# Side-chain replacements in an antibody Fv designed against a Nocardiaceae tail terminator

Target, the tail terminator from Nocardiaceae: MFGFRGPTDVRSARSLYEPRDLLRAYEDHATREVRPDSGDVLIRIPLRDGTDLEVTIVGARPEWTESRVRALCTSLTDVDRRMRRVLGDAFVIGWIELDAADHGTIDYWEVGVNSEYAVDIVWTGDGWAVDRQAGR

Starting Fv (chains numbered sequentially; H: marks heavy-chain residues, L: light-chain residues, and target residues have no prefix): VH: EVQLVESGAEVKKPGSSVKVSCKASGGTFNNHYISWVRQAPGQGLEWMGRIRLTLGNARYAQKFQGRVTITADESTSTAYMELSSLRSEDTAVYYCARMEILSNKPVLDYWGQGTTVTVSS VL: QSALTQPASVSGSLGQSVTISCTGTSSDIFSKGGVSWYQQHPGKAPNLMIYDSNRASGVSNRFSGSKSGNTASLTISGLQAEDEADYYCSSRLYASHFVFGGGTKLTVL

Predicted complex (target, then binder):
């Protein structure tokens, strides 16, 4: 097993991404690291179940990082709810990458089996939403 | 049975570009990445980047940002790595390798035979 | 600024054991990213040998891997002439980003 661990209980996963709780965890407890090997900024937001939400900013982007990550914290419950309608309740977020101010990718992992689903997210002007597409 | 077969050796002049192909067969690749790794003579392995064939999205190590482009053609199960503005220090063997992440085993489990790229005037 | 450091070379006599170390710069690199080991003979592509403590298919049980904190180890027991090769450790840094150690040349005496 590796360092990042998503939630293992679907009911827990929903409560882990509640906007107020996630934003508070980001504000109060997140760690930030500039990776010397890539220049990416790695943000880890601790969750109640003892795991981290891993968010990578591709390159150092101080002009939008704070606003887009805060918006991610408030948007993620709706994004995750939509993805669960497509994937079912056995998937959890493995990691998130924001590669532009208006684009990112969420990688979902199926608990207990060898399965993965990546989805694009896009900036709507005031939040993040699923761009689509099922497992391509 | 999984096989990764790379294109043939290249001799290039400084300032030009090279594009190496990597054709995958004999297994499933829809849940794997293709990574590119190079090795200069007498040197170690250097991860360059990867692509997911089904999504076409590539990521790169910082050292190669701006000079490398990794692409894919899902219909032929082929990944490509193009390195531009070649210099003599880009002389190396270029490998492709299959990267598995889904089983919590982030490993390069199958490798191509390597493509020798020589950059000389 | 490699995230993984290996000794440049190690040696051992036929039939003995050797251990090749791999040290990360952060204390949680191997707990978060795992560690994999690759063997490379001259002129050949690398081969996956071990991920953490699990051997790849067909790999002799003379090869074993372990990790603790920011140190990972590959141990080769009962050294044979064909074990003479370069050995690389590797880990996932974050997301799908990978890194290799600098490699260790094993000489069998």

Every structure and every effect on binding described here comes from computation, not from experiment.

## 1. H:T54S+L:Y94R

The replacements shorten H:T54 in CDR-H2 and put a positive charge in place of L:Y94 in CDR-L3. The starting design has no reliable pose, so neither old residue has assignable contacts. The variant is predicted to bind worse and is dropped. Its own placement is also uncertain, leaving the decline unexplained.

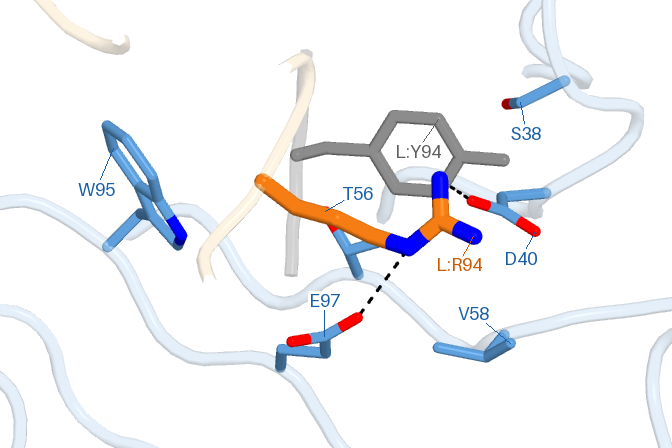
L:Y94R near S38, D40, T56 and W95, with the old binder laid onto the new pose (old side chain gray, new orange, target residues blue). In every panel, a dashed line is a polar contact in that particular model; the text counts only contacts that most of the models share.

## 2. H:L102G+L:G33M

This variant removes the CDR-H3 leucine side chain and adds a methionine to CDR-L1. Against the starting design, its predicted binding is weaker. Neither design docks convincingly, so contacts offer no reason.

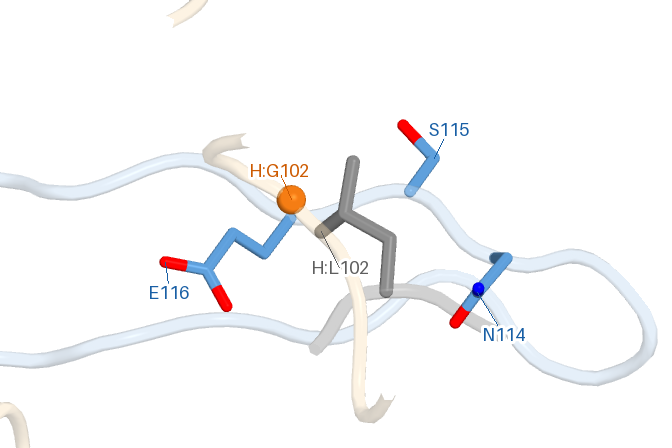
H:L102G beside target residues N114, S115 and E116.

## 3. H:R59Y

A neutral aromatic ring replaces the positive H:R59 in CDR-H2. With it, the binder is expected to engage the target less readily. The pose remains unresolved, and the starting design stays.

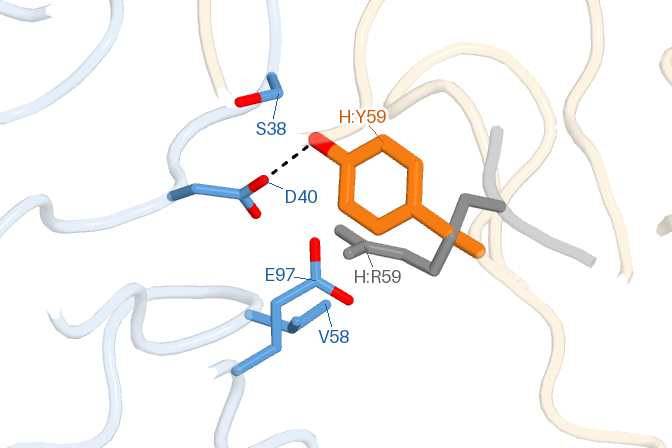
H:R59Y with target residues S38, D40, V58 and E97.

## 4. L:S31W+L:Y94F

L:S31 in CDR-L1 becomes a bulky tryptophan, and L:Y94 loses its hydroxyl. The modelled result is poorer binding than that of the starting design. Again, there is no dependable pose to interpret.

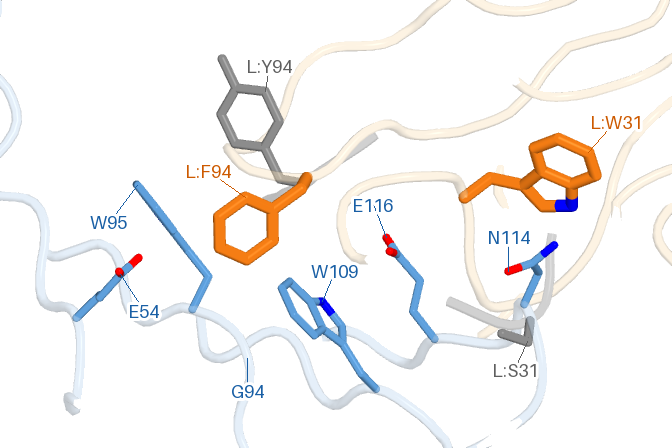
L:S31W+L:Y94F near E54, W95, W109 and N114, with the old binder laid onto the new pose.

## 5. H:S103L+L:A95G

H:S103 in CDR-H3 becomes hydrophobic, and L:A95 in CDR-L3 loses its methyl group. With these replacements, predicted affinity climbs sharply, making this the best design so far.

A defined pose emerges, in which the L:G95 backbone hydrogen-bonds to E54 while H:L103 makes no lasting target contact. Glycine's small size and flexibility may let the backbone approach the carboxylate, although neither replacement is tested alone.

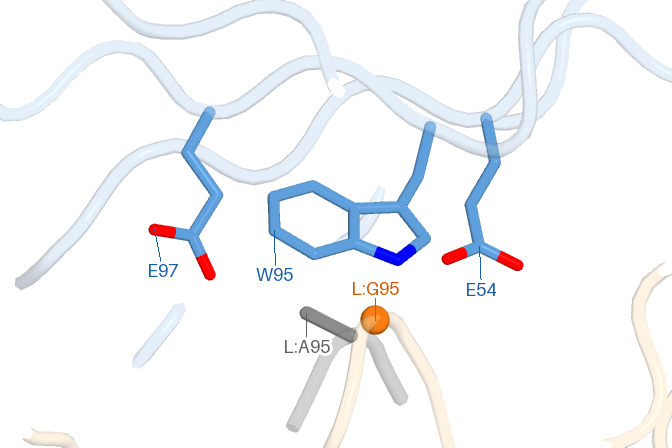
L:A95G with target residues E54, W95 and E97.

## 6. L:K32H+L:Y94F

In the best design so far, L:K32 in CDR-L1 forms a salt bridge with D52 and rests against the like-charged R44. L:Y94 lies against R35, D40, L42 and T56 and hydrogen-bonds to S38 and D40. The variant is predicted to bind far worse and is discarded.

The defined pose disappears. Histidine is shorter than lysine and mostly neutral, and phenylalanine lacks a hydroxyl, so losing the salt bridge, the hydrogen bonds or both could be responsible.

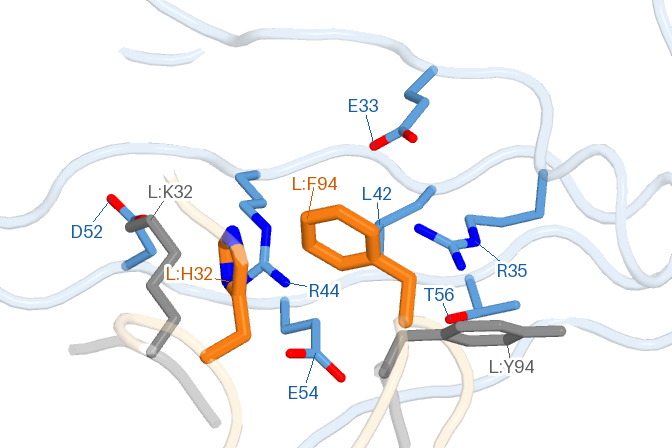
L:K32H+L:Y94F laid onto the earlier pose, near R35, L42, R44 and D52.

## 7. H:R59H+L:R92D

H:R59 forms a salt bridge with E97, and L:R92 in CDR-L3 forms one with E54 while lying close to R44. Relative to the best design so far, computed binding is much weaker.

The variant cannot be placed reliably. Both arginines probably complement this acidic surface, and aspartate could also repel E54, but the two effects are not separated.

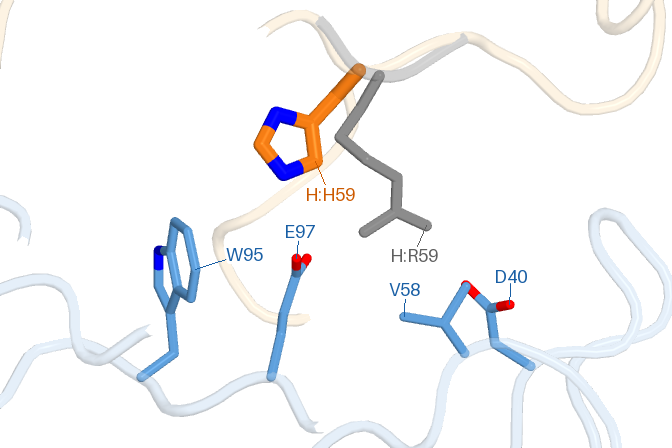
H:R59H laid onto the earlier pose, near D40, V58, W95 and E97.

## 8. L:Y94D+L:G95E

Acidic residues replace L:Y94, with its packing and hydrogen bonds around D40, and L:G95, whose backbone bonds to E54. The binder is now expected to engage the target far less readily.

No settled pose remains. Likely causes are the loss of the ring, the loss of glycine's flexibility, and repulsion from D40 and E54.

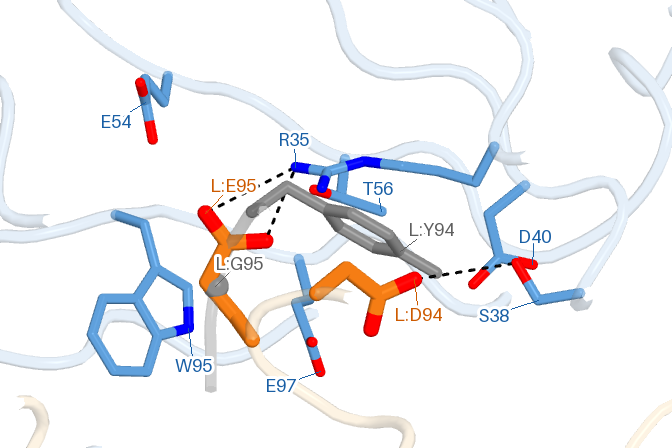
L:Y94D+L:G95E with target residues R35, S38, D40 and E54.

## 9. H:T54N

Asparagine replaces H:T54, which has no persistent contact with the target. The prediction is poorer binding, so variant 5 remains the best design so far.

H:N54 likewise finds no steady partner, although H:R52 gains packing against E116. These contacts do not explain the decline. Since serine here also accompanies a decline in variant 1, threonine's branched side chain may help shape CDR-H2.

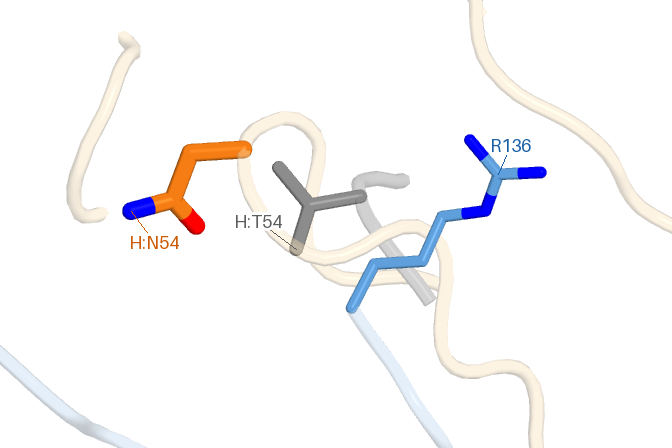
H:T54N with target residue R136.

## 10. L:G33N+L:S96P

L:G33 in CDR-L1 has no regular target contact, and L:S96 in CDR-L3 only grazes W95. When both are replaced, predicted affinity rises, and the pair is carried forward.

L:P96 now sits against W95, whereas L:N33 remains unengaged and H:N31 loses its packing on Y117. Proline plausibly offers the indole a nonpolar surface and stiffens the loop, though an indirect contribution from L:N33 cannot be excluded.

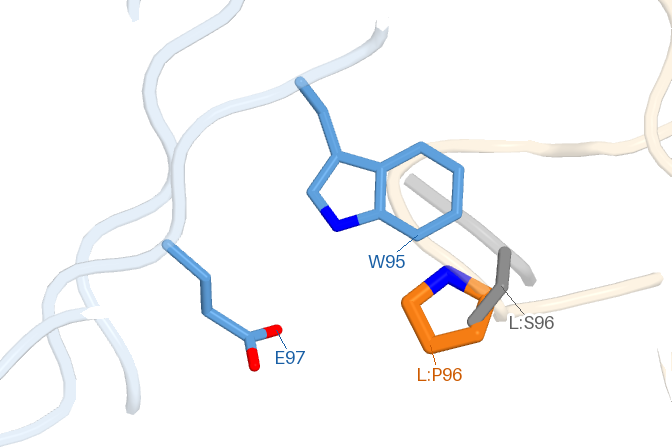
L:S96P with target residues W95 and E97.

## 11. H:N30G+L:Y51P

Neither H:N30 in CDR-H1 nor the framework residue L:Y51 touches the target consistently. The variant is predicted to bind better and becomes the best design so far.

The new residues make no stable contacts either. Elsewhere, H:Y33 gains packing against W95 and H:Q62 stops packing against S38. A shift in loop geometry is possible, but the contacts do not identify which replacement helps.

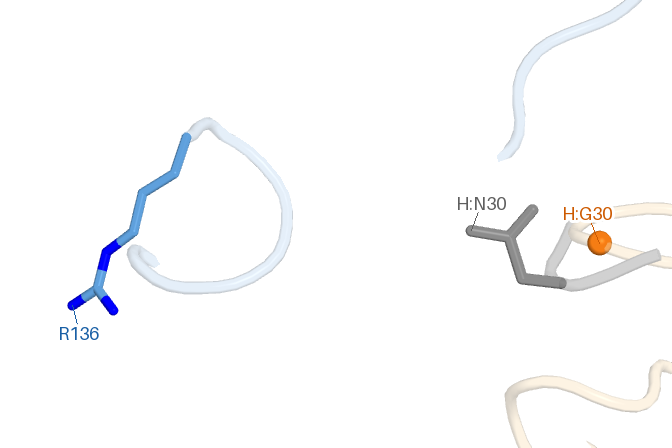
H:N30G with target residue R136.

## 12. H:N57H+L:K32M

H:N57 in CDR-H2 brushes E97, while L:K32 lies against R44 and holds its salt bridge with D52. Compared with the best design so far, the variant's modelled binding is much weaker, and it is set aside.

H:H57 skims D99, and L:M32 touches D52 without pairing with its charge. H:R59 regains its intermittent salt bridge with E97, and H:Q62 again meets S38. As in variant 6, losing the positive charge beside D52 is a plausible cause, although both variants carry a second replacement.

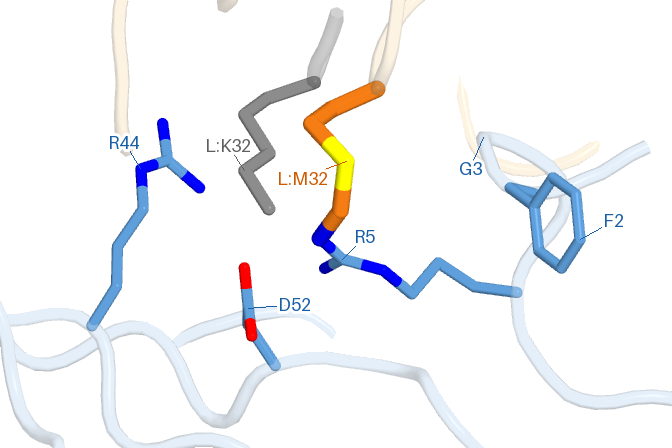
L:K32M with target residues F2, R5, R44 and D52.

## 13. H:N31Q+L:G95K

H:N31 in CDR-H1 hydrogen-bonds to the backbone of A118, and the L:G95 backbone bonds to E54. With both residues enlarged, predicted affinity falls steeply.

The pose becomes uncertain. Glutamine may be too long to preserve the A118 bond. Alanine, glutamate and lysine at L:95 all occur in designs without a defined pose, suggesting that space or backbone geometry matters more there than charge.

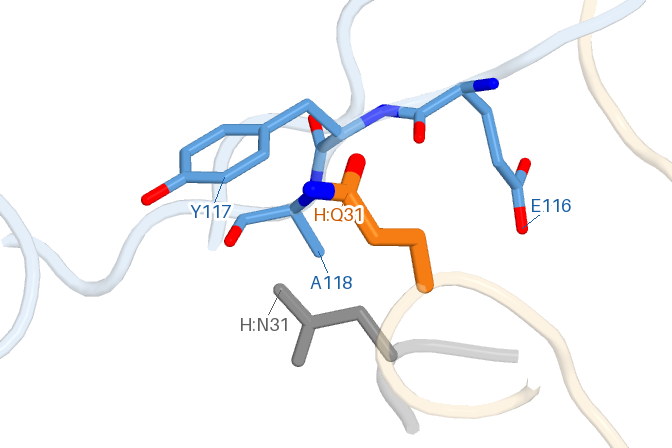
H:N31Q laid onto the earlier pose, near E116, Y117 and A118.

## 14. H:R52Y

H:R52 in CDR-H2 rests on A118 and forms a salt bridge with D120. The computed result of this single replacement is better binding, and it is kept.

H:Y52 gives up the salt bridge but packs against E116 and A118 and hydrogen-bonds to the A118 backbone. H:L55 also reaches A118 and H:R59 pairs with E97, while H:Q62 loses a backbone hydrogen bond with D37. A ring with a hydroxyl appears to fit this strand better than a flexible charged side chain.

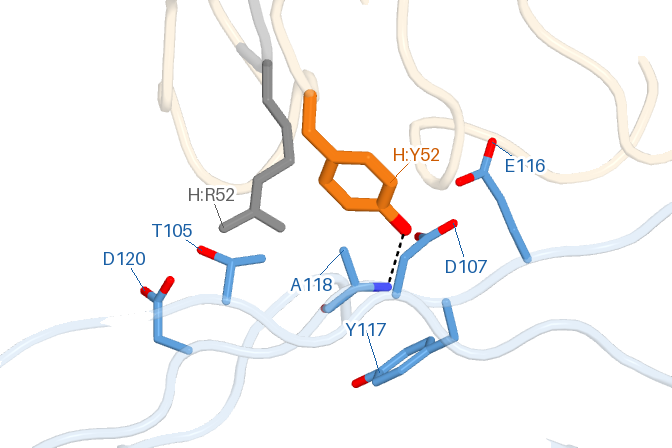
H:R52Y with target residues E116, Y117, A118 and D120.

## The resulting design and what the target favors

Variant 14 is the best design overall: VH: EVQLVESGAEVKKPGSSVKVSCKASGGTFGNHYISWVRQAPGQGLEWMGRIYLTLGNARYAQKFQGRVTITADESTSTAYMELSSLRSEDTAVYYCARMEILLNKPVLDYWGQGTTVTVSS VL: QSALTQPASVSGSLGQSVTISCTGTSSDIFSKNGVSWYQQHPGKAPNLMIPDSNRASGVSNRFSGSKSGNTASLTISGLQAEDEADYYCSSRLYGPHFVFGGGTKLTVL

It carries H:N30G+H:R52Y+H:S103L+L:G33N+L:Y51P+L:A95G+L:S96P. Its interface is modelled with confidence, and it is predicted to bind far better than the starting design.

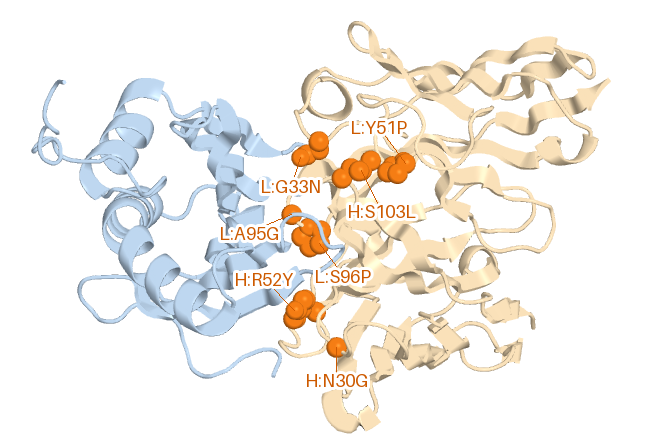
The final complex, with the target pale blue, the binder pale orange and side chains that differ from the start as orange spheres.

The predictions favor positive side chains facing the acidic strand residues: L:K32 at D52, L:R92 at E54, H:R50 at E97, and H:R59 at D40 and E97. L:D28 supplies the opposite charge for R35.

They also favor nonpolar cover for the target's tryptophans, with H:Y33, H:M99 and L:P96 on W95, and H:I101 and H:P106 on W109. H:E100, H:I101 and H:L102 engage N114. Many of these roles are read from the modelled structure rather than tested by replacement.

Tyrosine is favored where packing and hydrogen bonding combine, at L:94 beside D40 and at H:52 beside A118; H:R52Y is the only gain traced to a single replacement. Glycine appears to suit L:95, where the backbone meets E54, and threonine is preferred at H:54.

On evidence mostly from paired replacements, the predictions argue against removing the positive charge at L:32, L:92 or H:59, replacing L:Y94, adding a side chain at L:95, or placing acidic residues in CDR-L3 opposite D40 and E54.